This site poses a mixed chemical problem: a binder must cover a largely nonpolar helical surface while accommodating the aromatic and charged side chains around it. The target was an NAD(P)-binding domain-containing protein from flowering plants (Mesangiospermae), and the binder was a nanobody. All structures and binding outcomes described here were computed rather than measured.

Target sequence: MLLFHGNLDQFYKADRGAHNYYLEKGIVDGRPDHILNLIHYEDAASLSVAIMKKKFRGQIYLGCDDHPLSRQEMMDLVNKSGKFSKKFDKFTGTDGPLGKRLSNTRTRQEVGWEPKYPSFARFLESRI

Starting nanobody: EVQLVESGGGLVQAGGSLRLSCVASGIIIRDSFMAWYRQPPGNERDWVATIFDEYAYYADSVKGRFTVSRDNAKNTLYLQMNSLEPEDTATYYCWDVRNNIWGQGTLVTVSS

The two are predicted to dock like this:
Amino acid sequence: MLLFHGNLDQFYKADRGAHNYYLEKGIVDGRPDHILNLIHYEDAASLSVAIMKKKFRGQIYLGCDDHPLSRQEMMDLVNKSGKFSKKFDKFTGTDGPLGKRLSNTRTRQEVGWEPKYPSFARFLESRI
Amino acid sequence: EVQLVESGGGLVQAGGSLRLSCVASGIIIRDSFMAWYRQPPGNERDWVATIFDEYAYYADSVKGRFTVSRDNAKNTLYLQMNSLEPEDTATYYCWDVRNNIWGQGTLVTVSS
């Protein structure tokens, strides 16, 4: 079984995902230190295919990339990248769930799958 | 409540074509991680195709003959099946991968 942790905001590509939503808002009432376990849309699809080609064995695999990061770290990367027309301003919240840093090590090893984008930072570097 | 309803199955001659539909409610297909599976008579369910965002993947046995797509305005997932063979005979299911929700299935029978 493949488990994508969190809601739809864990998935991203250049113009879709939590980073895009935060950019559109500019100022977000949420805690900046909340941990996100992201995965690029392409990697989510390729991981699911790798699992679907195997016989289902009642195992749970986490669908995330190799580098959990806070909301603040994500938006710092976005602002520094120079690849977006808008700049994110700030998070203003102090409460809500902190989240948890997850590892995709078991998924990579047992499924024999590697993400094309092991981190959000690496994804941003790969775009011109 | 999430519901998936397949339709478009039926009897077709080998070499023919069918388009299956999976109408969704309670989820938005555009944002959904969706798959097609099929269950041949007396066998286990086999993976057919997956679509998430712009990325589509196919089992080797159907590559080049089947195409998965969606119509976001109709909240509907499609499976276009061309050059059908008797081995394609099965009940076809759509599956919401994240929510683990299956449709009721639609039967496709390909006669020689």

Numbering is sequential along each chain and follows no antibody scheme. In each round, a script made substitutions in the current lead, the best design up to that point.

## Round 1: F52L+N100Q

The predicted verdict on F52L+N100Q was stabilizing for binding. In CDR2, Phe52 had rested against target Phe11, Tyr41 and Ala44; the smaller Leu52 kept all three and added Ala45. In CDR3, Asn100 had only grazed target Met1, whereas the longer Gln100 packed against it. Binder Phe33 also gained target Phe11, and binder Thr50 gained target Val49. This round could not separate the two substitutions, and both were carried forward.

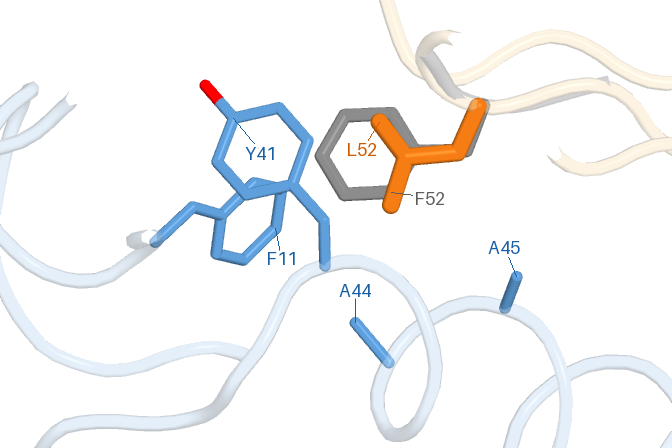
F52L is shown with the old side chain in gray, the new one in orange, and target Phe11, Tyr41, Ala44 and Ala45 in blue. Only one of the repeated predictions is pictured each time, with dashes for its possible hydrogen bonds; some don't hold up in repeat predictions, and the text doesn't count them.

## Round 2: L52D+D53E

L52D+D53E merited a look because it was predicted to impair binding severely. Leu52 had occupied a nonpolar patch, and Asp53 had paired with target Lys13 and Arg16. The variant could not be placed reliably on the target, so its contacts were unknown. The cost of burying a carboxylate at position 52 was a plausible cause, although D53E may have contributed. The pair was discarded.

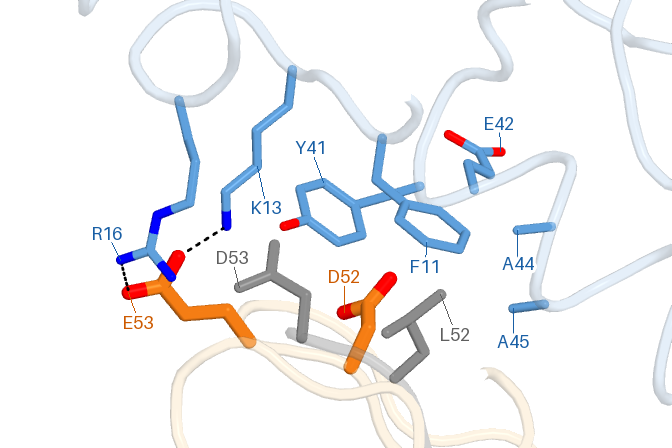
L52D+D53E is shown with target residues including Phe11, Lys13, Arg16 and Tyr41.

## Round 3: Y55L

The binder with Y55L was expected to bind more avidly than the current lead. Tyr55 in CDR2 had lain against target Tyr41 and Glu42, while Leu55 held only Glu42 in this model, though it also met Tyr41 in later ones. Leucine may have fitted the helix more easily, but the contacts did not explain the gain. Y55L was kept.

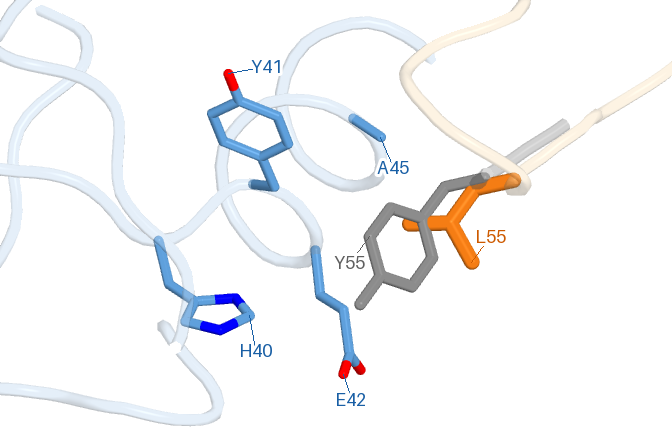
Y55L is shown beside target His40, Tyr41, Glu42 and Ala45.

## Round 4: D53Y

In predicted binding, the D53Y variant was improved. Asp53 in CDR2 had formed a salt bridge with target Lys13 and touched Tyr41. Tyr53 instead packed against Lys13, Arg16 and Tyr41. Its neighbor Glu54 gained a hydrogen bond and packing with target Tyr41, while binder Leu52 lost target Ala45. A ring laid along the long basic side chains apparently outweighed the ion pair. D53Y joined the lead.

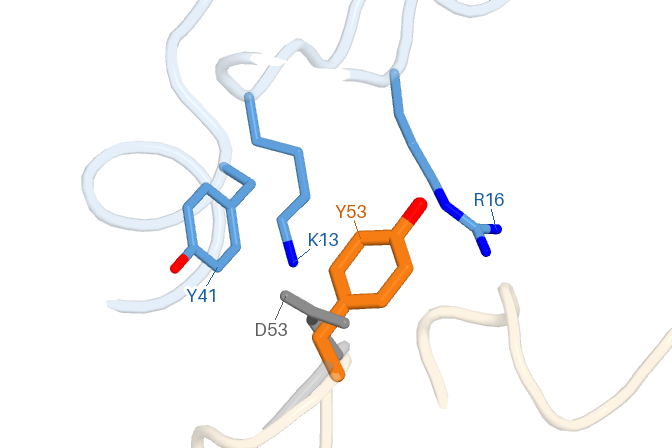
D53Y is shown with target Lys13, Arg16 and Tyr41.

## Round 5: E54R

E54R was computed to be strongly destabilizing for binding. Glu54 in CDR2 had made a salt bridge to target Lys13, along with a hydrogen bond and packing to Tyr41; Arg54 made no lasting contact. Binder Thr50 and Leu55 also lost packing, although Leu52 regained target Ala45. Reversing the charge probably replaced attraction to Lys13 with repulsion. Glu54 stayed.

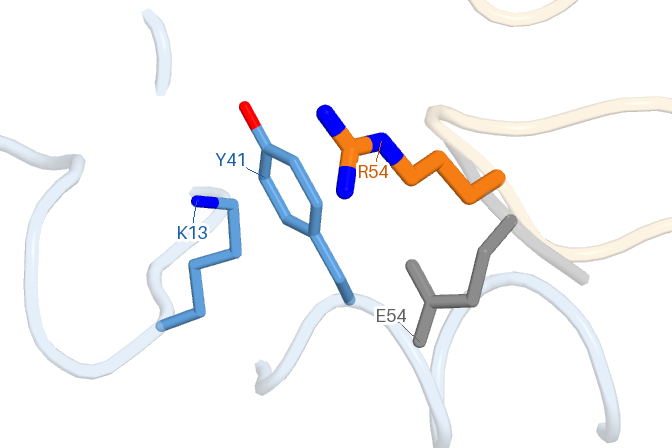
E54R is shown next to target Lys13 and Tyr41.

## Round 6: F33M

F33M was of interest because it improved modelled binding. Phe33 in CDR1 had contacted target Phe4, Phe11, Ala44, Ala45 and Ser48. Met33 kept all but Phe11, which binder Arg98 also lost. Since no contact was added, the gain may have reflected a flexible side chain settling against the helix more comfortably than a rigid ring. F33M was carried forward.

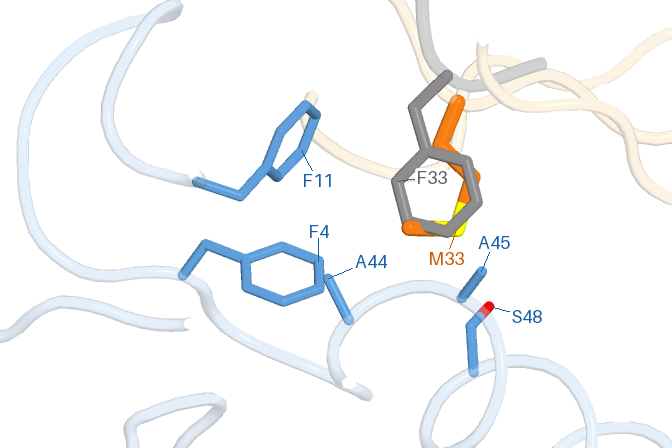
F33M is shown among target Phe4, Phe11, Ala44, Ala45 and Ser48.

## Round 7: L55I+V97E

With L55I+V97E, the binder was expected to bind far less avidly than the current lead. Ile55 kept target Tyr41 but lost Glu42. Val97 in CDR3 had brushed target Leu2, Phe4, Ser48 and Met52, whereas Glu97 packed against Phe4 and hydrogen-bonded to its backbone. Binder Met33 and Thr50 lost target Ala45 and Val49, respectively. Either a charge in nonpolar surroundings or the altered branching at position 55 could have been responsible. Neither substitution was kept.

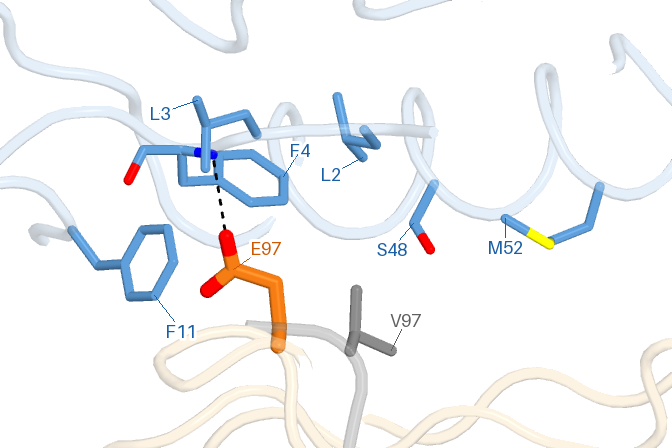
V97E is shown with target residues including Leu2, Phe4, Ser48 and Met52.

## Round 8: Y57G

Predicted binding of the Y57G variant was greatly impaired. Tyr57 in CDR2 had covered target Ala45 and Val49, but Gly57 scarcely reached Val49. Contacts shifted elsewhere too, with some new packing but loss of the salt bridge from binder Asp31 to target Arg16. Removing the ring likely uncovered the helix and loosened the binder's backbone. Tyr57 was retained.

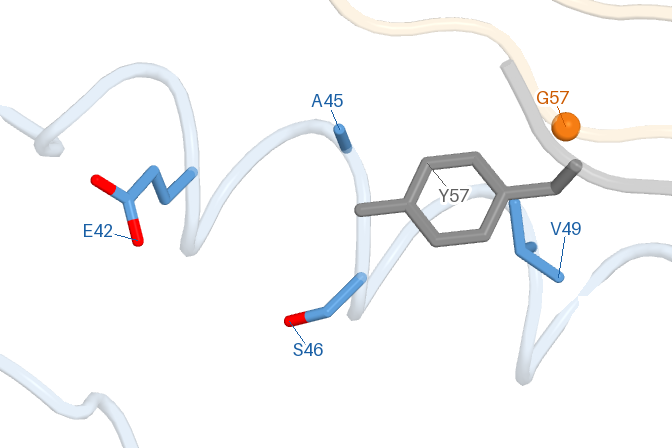
Y57G is shown alongside target Glu42, Ala45, Ser46 and Val49.

## Round 9: R30K

The computed verdict on R30K was neutral for binding. Arg30 in CDR1 had sat near the like charge of target Arg16, and Lys30 made no steady contact. Any relief of repulsion may have been offset by binder Tyr53 losing its packing against Arg16. The current lead stood.

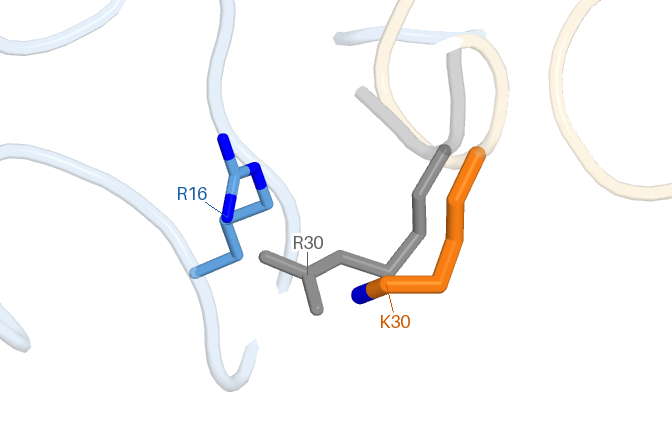
R30K is shown with target Arg16.

## Round 10: L52G

L52G was notable because it was predicted to weaken binding sharply. Leu52 had packed against target Phe11 and Tyr41, while Gly52 only skimmed Glu42 and Ala45. Binder Tyr53 lost target Arg16 and Tyr41, and binder Glu54 lost its hydrogen bond to Tyr41. New contacts, including a salt bridge from binder Asp31 to target Lys13, did not compensate. Leucine appeared both to fill the patch and to position the adjoining loop, and it was retained.

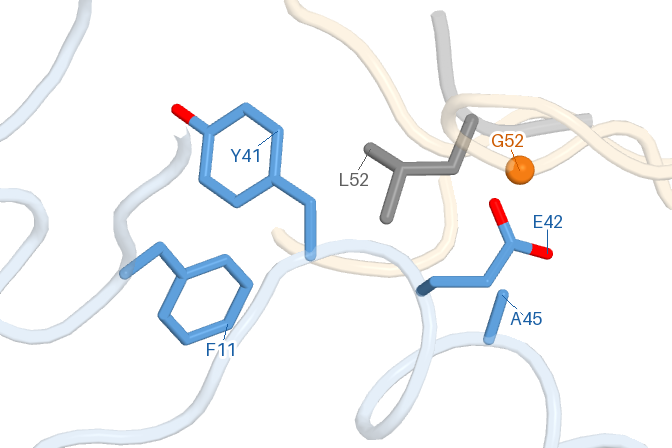
L52G is shown with target Phe11, Tyr41, Glu42 and Ala45.

## Round 11: R30K+M34L

The binder with R30K+M34L was expected to bind about as avidly as the current lead. Lys30 again lacked the close approach to target Arg16, and position 34 in CDR1 made no stable contact as either methionine or leucine. Binder Tyr53 exchanged packing against Arg16 for a hydrogen bond, apparently an even trade. The pair was not adopted.

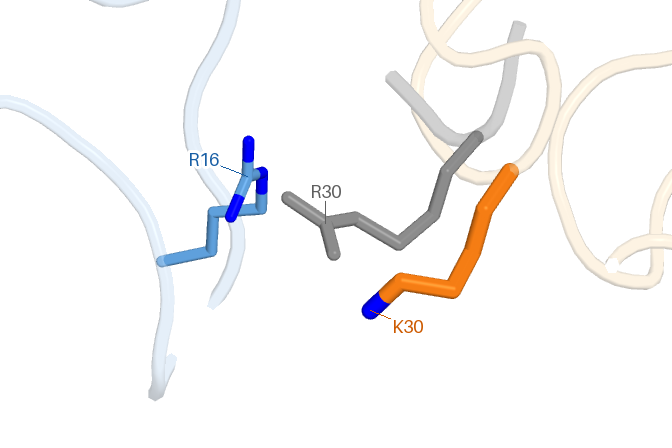
R30K is shown near target Arg16.

## Round 12: Q100N

In modelled binding, the Q100N variant was essentially unchanged. Restoring asparagine reduced the packing against target Met1 to a light touch. Binder Val97 gained target Met52, and binder Tyr53 again switched to a hydrogen bond with target Arg16. The result suggested that F52L had supplied the gain in round 1, although the surrounding sequence had since changed. Gln100 remained.

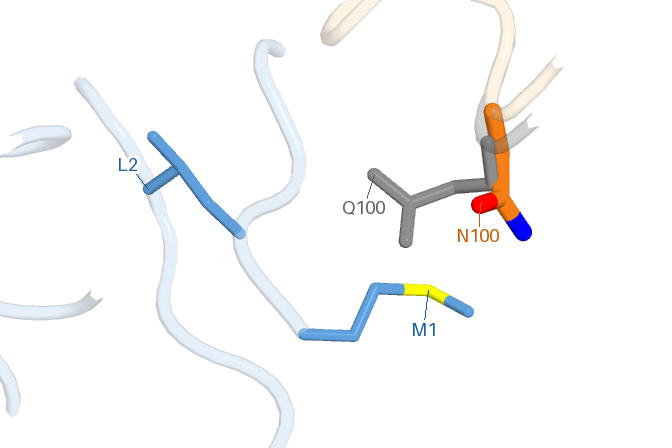
Q100N is shown beside target Met1 and Leu2.

## Round 13: Y53D

Y53D was predicted to be strongly destabilizing for binding. Tyr53 had spanned target Phe11, Lys13, Arg16 and Tyr41. Asp53 formed salt bridges with both basic residues and still touched Tyr41, but binder Glu54 and Leu55 lost their hold on that ring. As in round 4, the packing network around tyrosine seemed to matter more than charge pairing here. Tyr53 stayed.

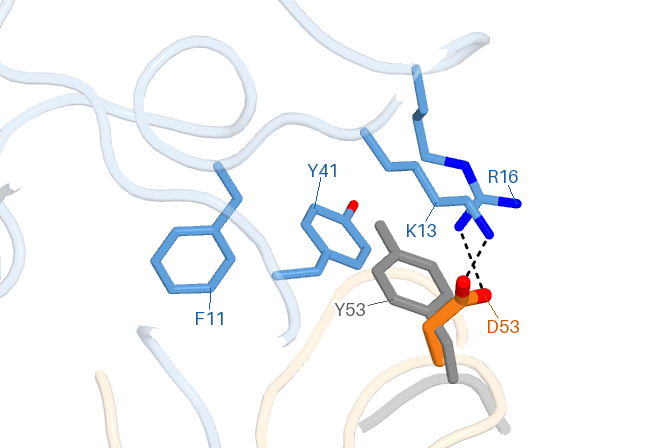
Y53D is shown with target Phe11, Lys13, Arg16 and Tyr41.

## Round 14: L55V+R98V

L55V+R98V deserved attention because it greatly impaired computed binding. Val55 kept target Tyr41 but lost Glu42. Arg98 in CDR3 had lightly touched target Gly6, Leu8 and Gln10, whereas Val98 packed against Phe4 and Phe11. Despite gains elsewhere, binder Met33 lost target Ala45 and binder Thr50 lost target Val49. These losses echoed round 7 and hinted that beta-branching suited position 55 poorly, but neither round isolated it. The pair was dropped.

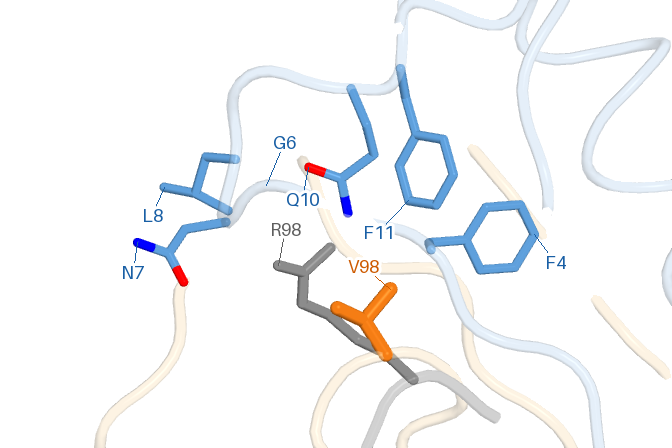
R98V is shown with target residues including Phe4, Gly6, Leu8, Gln10 and Phe11.

## Round 15: S32A

With S32A, the binder was expected to bind about as avidly as the current lead. Neither serine nor alanine at this CDR1 position made a persistent target contact, which probably explained the tolerance. Binder Tyr53 gained a hydrogen bond to target Arg16, and binder Val97 gained target Met52, without evident benefit. S32A was not kept.

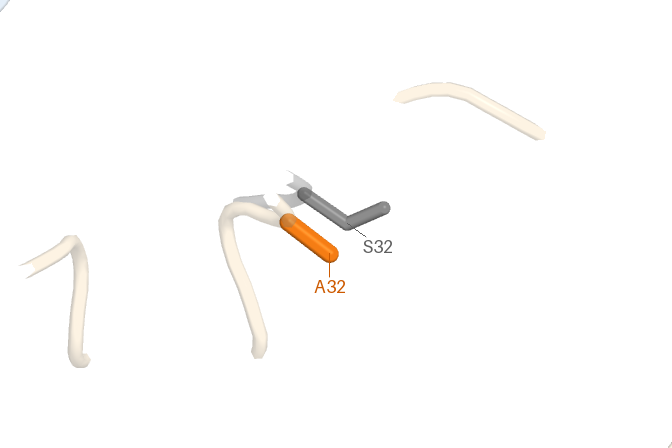
S32A is shown with no target residue close enough to be drawn.

## Round 16: R30K+T50Y

Predicted binding of the R30K+T50Y variant was about unchanged. Lys30 again had no steady partner. Thr50 in CDR2 had touched only target Val49, while Tyr50 also reached Ala45, Ser48 and Met52. Binder Met33, however, lost Ala45 and Ser48 while gaining target Phe11, so the larger ring may mostly have taken over surface that was already covered. The current lead stood.

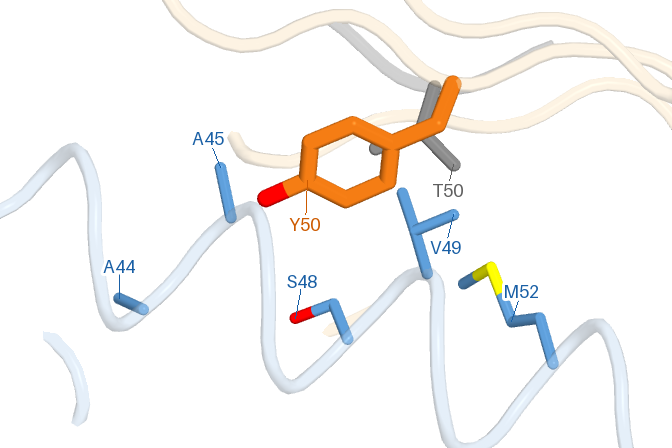
T50Y is shown against target Ala44, Ala45, Ser48, Val49 and Met52.

## The resulting design

The best design was the lead from round 6, carrying F33M+F52L+D53Y+Y55L+N100Q. It was predicted to bind far better than the starting nanobody, and its interface was modelled with confidence.

Final nanobody: EVQLVESGGGLVQAGGSLRLSCVASGIIIRDSMMAWYRQPPGNERDWVATILYELAYYADSVKGRFTVSRDNAKNTLYLQMNSLEPEDTATYYCWDVRNQIWGQGTLVTVSS

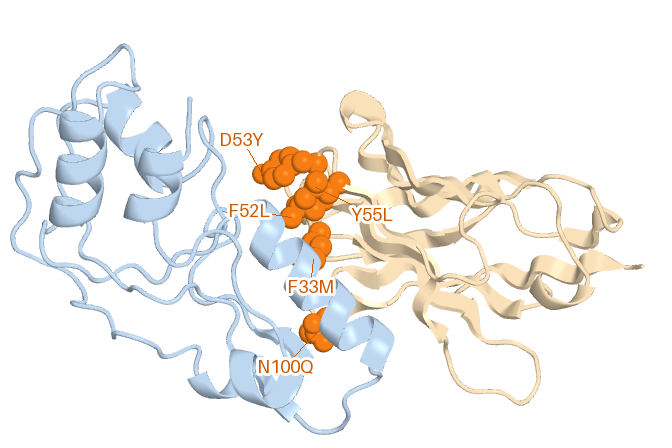
The final complex is shown with the target in pale blue, the binder in pale orange, and side chains that differ from the start as orange spheres.

The predictions favored a binder whose CDR2 gathered around target Tyr41. This meant leucine at 52 against target Phe11 and Tyr41, tyrosine at 53 along target Lys13 and Arg16, glutamate at 54 linking target Lys13 and Tyr41, and leucine at 55 reaching target Glu42. Over the nonpolar helix, they favored a flexible methionine at binder position 33 and the tyrosine ring at 57. Binder Trp47 and Trp95 covered target Met52, and binder Asp31, Glu44 and Asp46 paired with target Arg16, Arg57 and Lys55, respectively, although none of these was varied.

Conservative substitutions at binder positions 30, 32, 34 and 100 made little predicted difference, as did added bulk at 50. The predictions disfavored glycine at 52 or 57, arginine at 54, and aspartate at 53 despite its salt bridges. Less certainly, because the evidence came from paired substitutions, they argued against acidic residues at 52 or 97, beta-branched residues at 55, and valine at 98.